The starting design was a 120-residue nanobody modelled against an ArsR family transcriptional regulator from an unclassified Candidatus Bathyarchaeota archaeon.

Target: MGRRRLVFDYRSWKARVVAMELTSKLGRAIIGRMREKTYITASQLARDLNAPLPTVLYHLTRLRIAGLVEMYRGYGKRFRPVIYYKLSPSEVVIDLGGEKIERGGEGENRDRGGCDRERRGSKL

Starting nanobody: QVQLVESGGGLVQPGGSLRLSCAASGFTFSRYPMSWVRQAPGEGFEWVSSIFPDGTTEDGDSAKGRFTTSRDDAKNTLYLQMSNLQPEDTGVYYCATRSSPSSGRGTDSWGQGTQVTVSS

In silico complex, binder last:
Amino acid sequence: MGRRRLVFDYRSWKARVVAMELTSKLGRAIIGRMREKTYITASQLARDLNAPLPTVLYHLTRLRIAGLVEMYRGYGKRFRPVIYYKLSPSEVVIDLGGEKIERGGEGENRDRGGCDRERRGSKL
Amino acid sequence: QVQLVESGGGLVQPGGSLRLSCAASGFTFSRYPMSWVRQAPGEGFEWVSSIFPDGTTEDGDSAKGRFTTSRDDAKNTLYLQMSNLQPEDTGVYYCATRSSPSSGRGTDSWGQGTQVTVSS
């Protein structure tokens, strides 16, 4: 399924979003819960984490814009329209730009470890 | 333009099984979650299940342990395998999706439904 690596230049705003979310106790908790439940609503996250829904939505929005979270429109209980969120990448790499001659790449994969190397496209 | 056509309903005895199908066209089926919904005579709609593009499902209380939802993206077809059917499962079963986001009305799409009747 959509397994992918995201690579962000350390100077990019997306790298800053990742760093801030990993610094946040709630940000880490959201990521952790989404690892346990592949498709989850914001309301369910808020209940599971005992956090205010607006605060959860703020974090999900930041993660979504940075490309770490995808949204899926669907139906929930009582046939209500809902949005399900899914954590998109399995790995995020912050590229420090060592030994580059050009400006820092956007989304370039520089892993030499033999893992899948792949340029990530933008996410909606 | 979106078309959803349910089939496979019928009359079964309590404890019996049925497999419902939903043929989809007019949208990129593989990119959207799909849902099963049912309506008993004189009742409102009850969500039965949803299935996501990766095959993961969310089941309503009535479906847990008895119904299995699956999809075949190559055939643009959604399935509901129902087992251990009881009279309370009697109703019209619909498939539904939220596939029209941009222009137009951005509305939900439903099939005509298929009747399931569980009776001795």

Residues are numbered sequentially along each chain, not by an antibody scheme. All structures were computed, and the effect of each mutation was inferred from the predicted interface, not from experiment.

The nanobody lay along the target's strands between Y72 and Y84. Its framework residues V37, F45, W47 and W110 gathered around target F79, while R98 and D108 of CDR3 met the stretch around target Y75. P33 of CDR1 touched target Y72, and CDR2 reached target K37, Y39, Y72 and Y84.

Round 1 introduced E58Y + T97L + D108I, and the model rated the result more likely to bind. In CDR2, E58 had formed a salt bridge with target K37; Y58 instead lay against target Y39 and Y84 and hydrogen-bonded to the Y39 backbone. In CDR3, L97 only grazed target Y75, as threonine had, and I108 kept contact with that ring but could not hydrogen-bond to it. Binder S50 also lost its bond to the Y75 backbone. The new aromatic contacts were a plausible source of the gain, though no mutation was tested alone. All three entered the working design.

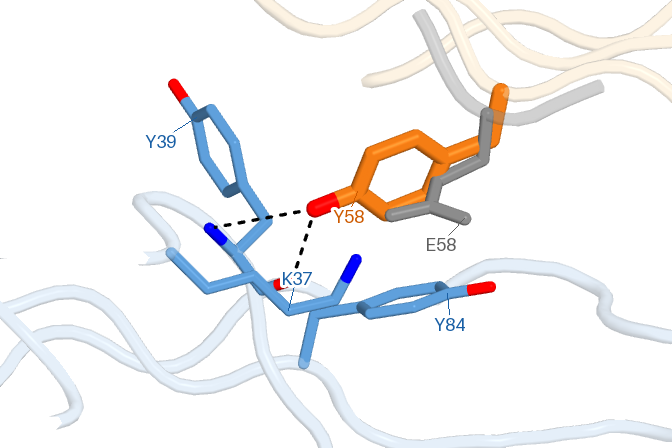
E58Y with target K37, Y39 and Y84; in all close-ups the old side chain is gray, the new one orange and the target's residues blue. The close-ups each come from a single predicted structure, whose polar contacts are dashed; the text counts only contacts that most of the models share.

In round 2, A96Y + S100Q + I108T made binding far less likely, by the model. Among these CDR3 residues, A96 and I108 had been next to target Y75, and S100 had made a backbone hydrogen bond to target R73. The variant could not be placed reliably. A tyrosine may not have fitted in the space of an alanine, but the cause could not be singled out.

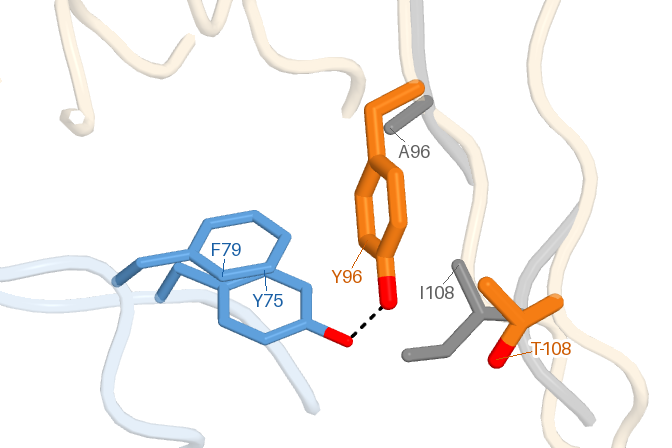
A96Y and I108T with target Y75 and F79.

Round 3 tested P101L, and the predicted likelihood of binding fell sharply. The backbone of this CDR3 proline had hydrogen-bonded to target R73, and with leucine no dependable complex emerged. Proline restricts backbone rotation, so it may have held the loop in a shape suited to the target.

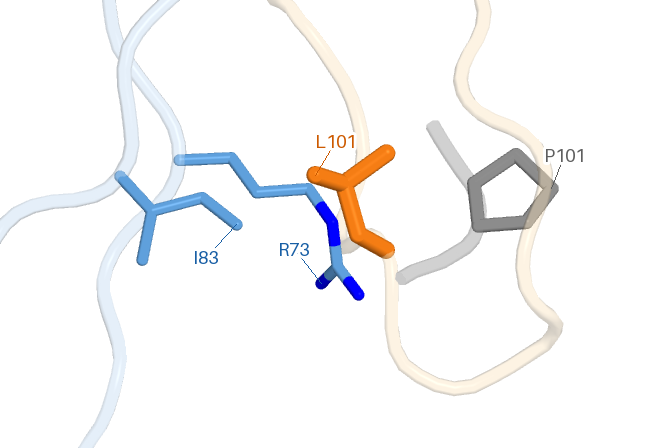
P101L laid onto the earlier design's pose, with target R73 and I83.

With P33L in round 4, the nanobody became far more likely to bind, according to the model. Proline in CDR1 had reached only target Y72, whereas leucine also contacted R73, G74 and Y84. Its longer, nonpolar side chain probably filled space beside the tyrosines and over the glycine, which has no side chain to cover the strand. Binder F52 gained contact with Y72, and W47 shifted from target K77 and F79 toward Y75, bonding to its backbone, while I108 drew away from Y75. L33 joined the working design.

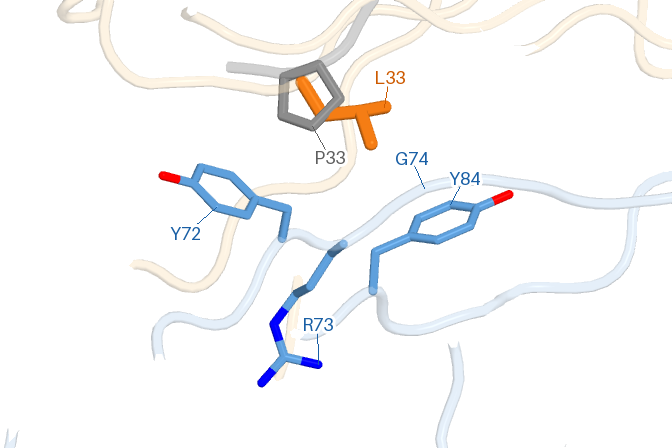
P33L with target Y72, R73, G74 and Y84.

Round 5 combined L33Y + Y58N + S100T, which the model judged much less likely to bind. Y33 retained target G74 and Y84 but lost Y72 and R73. N58 hydrogen-bonded to target Y84, without the tyrosine's ring contacts or its bond to the Y39 backbone. T100 no longer kept steady contact with target R73. All three CDRs gave something up, so the loss could not be assigned to one mutation.

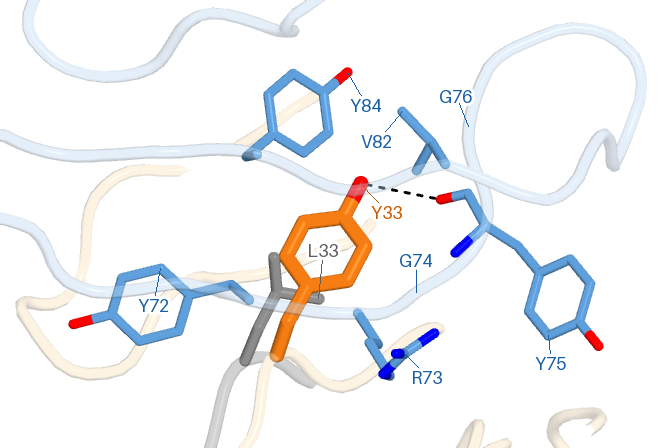
L33Y with target Y72 through G76, V82 and Y84.

Round 6 made the reversion I108D, and binding became more likely in the model. Isoleucine had by then been only brushing target Y75. Aspartate hydrogen-bonded to that tyrosine, and framework W110 gained a hydrogen bond to it as well. A carboxylate is a good acceptor for a tyrosine hydroxyl, which probably mattered more here than a marginal nonpolar contact. D108 was carried forward.

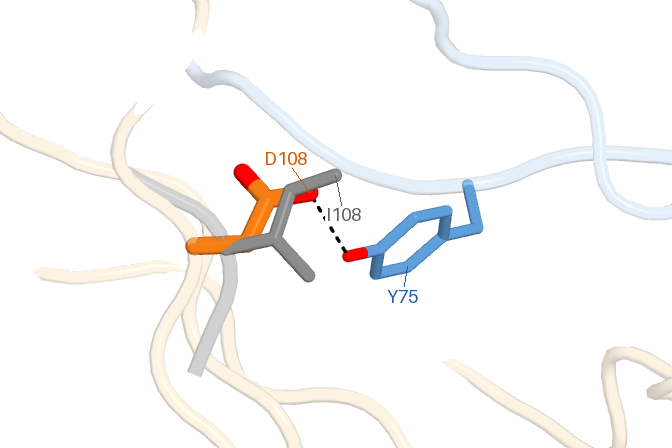
I108D with target Y75.

The round 7 variant, F52P + Y58D + D108E, was predicted to be far less likely to bind. Binder F52 had nestled among target Y39, Y72 and Y84, Y58 had covered Y39 and Y84, and D108 had bonded to Y75. No trustworthy pose was found afterwards. Removing both CDR2 rings may have stripped the aromatic patch of its partners, although the longer acid at 108 could also have contributed.

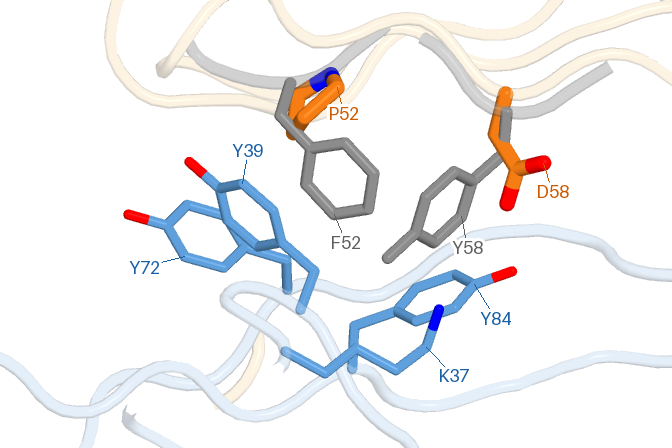
Y58D and F52P laid onto the earlier design's pose, with target K37, Y39, Y72 and Y84.

S35T + R98K + D108S, in round 8, lowered the modelled likelihood of binding. R98 had run along target R73, G74, Y75 and P81 and hydrogen-bonded to the G74 backbone; lysine, lacking the broad guanidinium group, kept only the R73 and Y75 contacts. S108 still bonded to Y75, and T35 in CDR1 pressed closer to it than serine had. However, binder W47 lost its packing against Y75, W110 its hydrogen bond to it, and L33 its contact with R73.

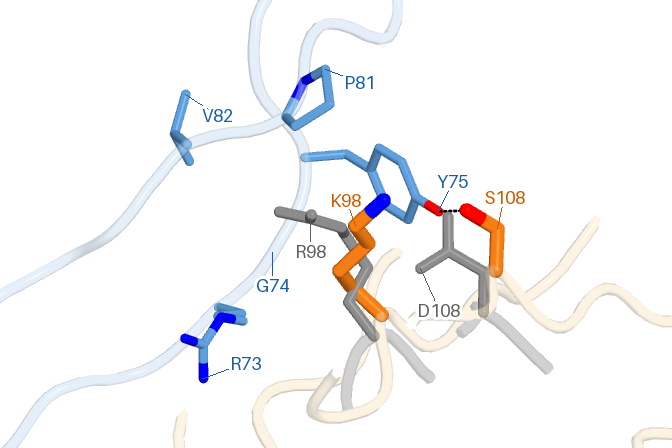
R98K and D108S with target R73, G74, Y75, P81 and V82.

Round 9 brought P53Q + Y58R + R98Q, a combination much less likely to bind, by the model. Q53 in CDR2 added a hydrogen bond to target Y72, but R58 put a positive charge near target K37 and no longer rested on Y39. Q98 removed the like-charge pairing with target R73, yet lost the G74 backbone bond and the P81 contact. Binder L33 also slipped off R73 and Y84, and W47 lost its bond to the Y75 backbone. Together these losses apparently outweighed the gains.

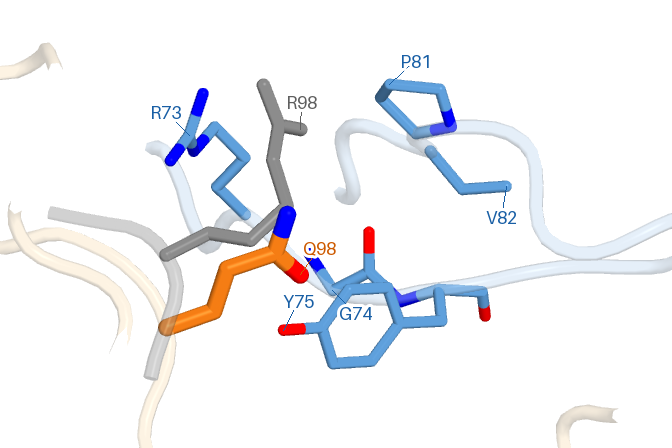
R98Q with target R73, G74, Y75, P81 and V82.

In round 10, F52Y left the nanobody far less likely to bind in the prediction. The phenylalanine had sat among target Y39, Y72 and Y84, and adding only a hydroxyl left no reliable pose to inspect. The site may have lacked either room or a hydrogen-bond partner for a polar group at the tip of the ring.

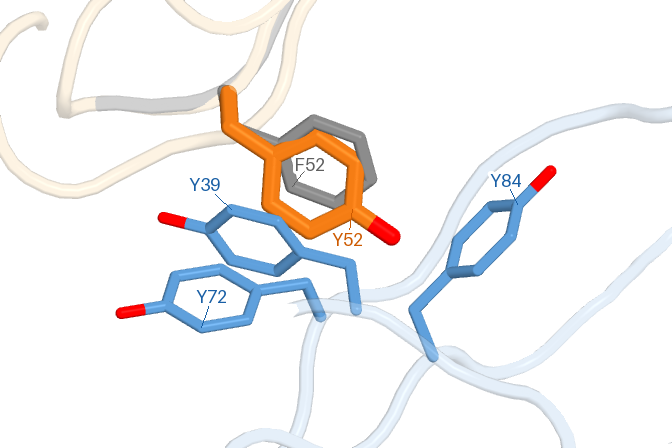
F52Y laid onto the earlier design's pose, with target Y39, Y72 and Y84.

Round 11 applied F52E + D54E + Y58Q, and the modelled chance of binding dropped steeply. All three original CDR2 residues had contacted target Y39, with D54 and Y58 also hydrogen-bonding to it. The variant's position on the target was uncertain. Flexible, polar side chains were probably poor substitutes for rings among the target's tyrosines, although their separate effects were unresolved.

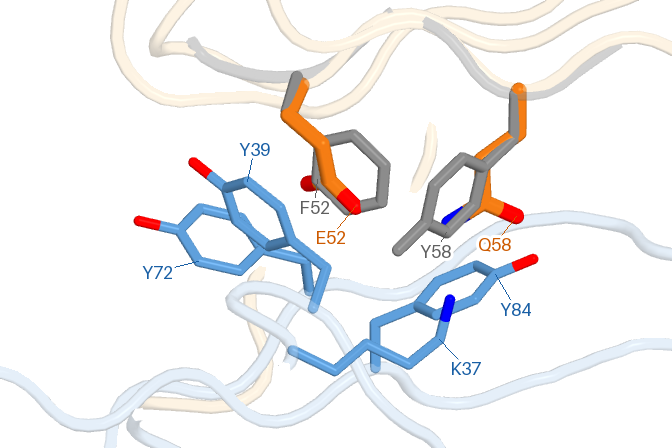
Y58Q and F52E laid onto the earlier design's pose, with target K37, Y39, Y72 and Y84.

Round 12 tested L33Y alone, which the model found far less likely to bind. Tyrosine kept target Y72, G74 and Y84 and added a hydrogen bond to the Y75 backbone, but lost R73. Binder R98 also lost its G74 backbone bond and its P81 contact, suggesting that the larger ring disturbed its neighbour. This mutation could by itself have accounted for the result of round 5.

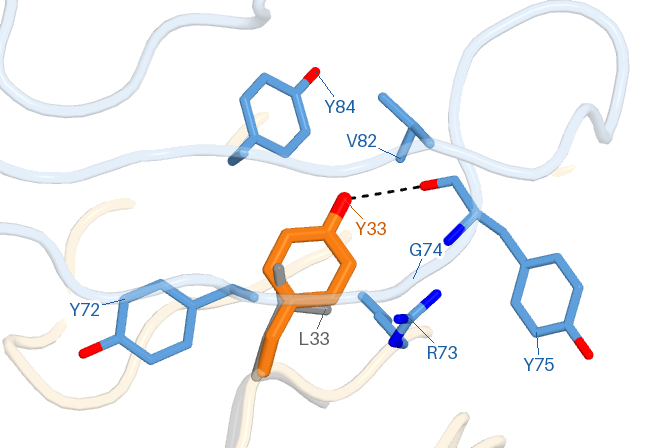
L33Y with target Y72 through Y75, V82 and Y84.

After R98I in round 13, predicted binding was less likely. Isoleucine preserved the contacts with target R73, G74, Y75 and P81 and removed a positive charge from beside R73. Its side chain could not hydrogen-bond to the G74 backbone, however, and binder L33 lost touch with R73. That bond, also absent with lysine and glutamine, seemed worth the cost of neighbouring like charges.

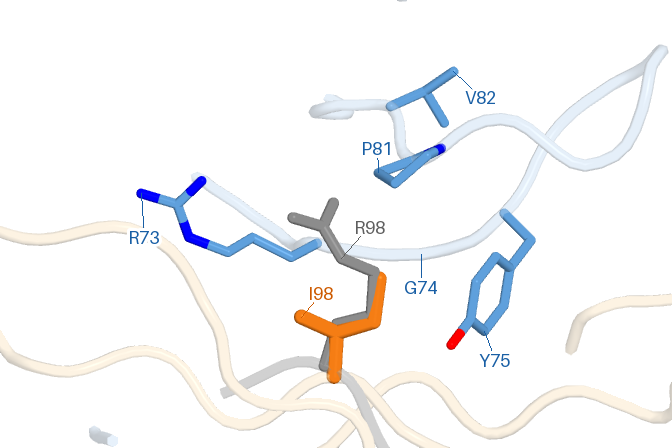
R98I with target R73, G74, Y75, P81 and V82.

T56L, in round 14, left the modelled likelihood of binding about the same. Leucine leaned on target Y39 as threonine had and found no new partner, so extra nonpolar bulk at this CDR2 position appeared to add little. The working design kept T56.

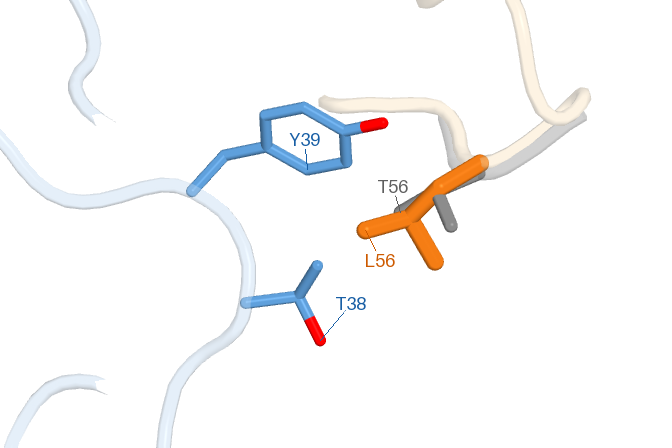
T56L with target T38 and Y39.

Round 15 isolated S35T, and the model considered it less likely to bind. Serine had scarcely reached target Y75, whereas threonine made firmer contact. As in round 8, binder W110 lost its hydrogen bond to Y75 and L33 its contact with R73. The added methyl group may have nudged Y75 out of position, which could also explain part of that earlier decline.

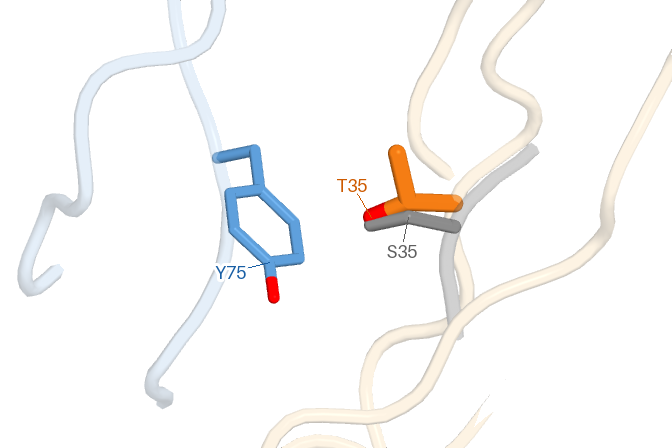
S35T with target Y75.

Round 16 introduced Y58P, which reduced the predicted likelihood of binding. Proline still touched target Y84 but lost both the contact with Y39 and the bond to its backbone. Binder L33 withdrew from target R73 and G74, and F52 from Y72. A new salt bridge between binder D59 and target K37 did not compensate, consistent with the tyrosine ring being more useful here than charge pairing.

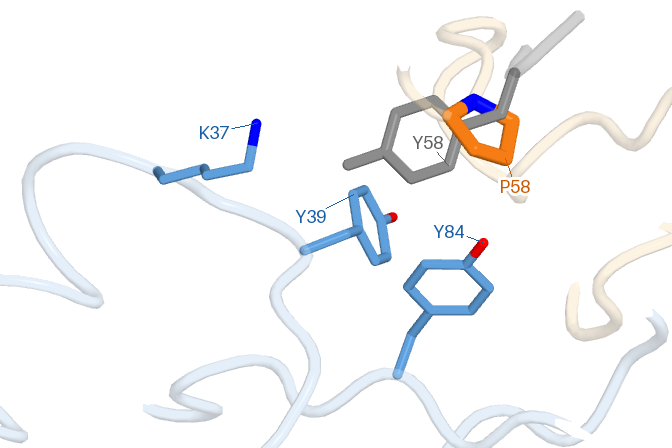
Y58P with target K37, Y39 and Y84.

The best design overall was the working design from round 6, carrying P33L + E58Y + T97L, with D108 restored. Its interface was predicted with confidence, and the model rated it far more likely to bind than the start.

Final nanobody: QVQLVESGGGLVQPGGSLRLSCAASGFTFSRYLMSWVRQAPGEGFEWVSSIFPDGTTYDGDSAKGRFTTSRDDAKNTLYLQMSNLQPEDTGVYYCALRSSPSSGRGTDSWGQGTQVTVSS

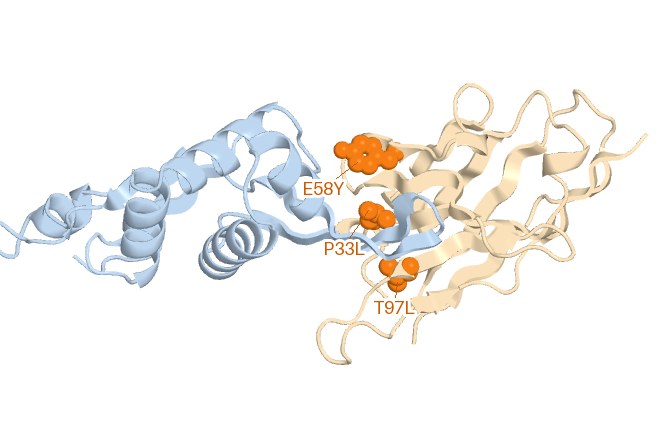
The whole final complex, with the target pale blue, the binder pale orange and side chains that differ from the start as orange spheres.

The predictions favored a binder that covered the target's Y39, Y72 and Y84 with closely fitting side chains: leucine at 33, phenylalanine at 52 and tyrosine at 58. Along target R73 to Y75, they favored arginine at 98 to bond to the G74 backbone, proline at 101, a small serine at 35 and a hydrogen-bond acceptor such as aspartate at 108. The framework completed the site, with W47 and W110 bonding to target Y75 and V37, F45 and W110 surrounding F79. Position 56 tolerated threonine or leucine, and the value of L97 was never isolated. The changes to avoid, by the model, were tyrosine at 33 or 52, extra bulk at 35, and loss of the ring at 58, the arginine at 98 or the proline at 101. A new contact was generally a poor trade when it came at the expense of those made by neighbouring residues.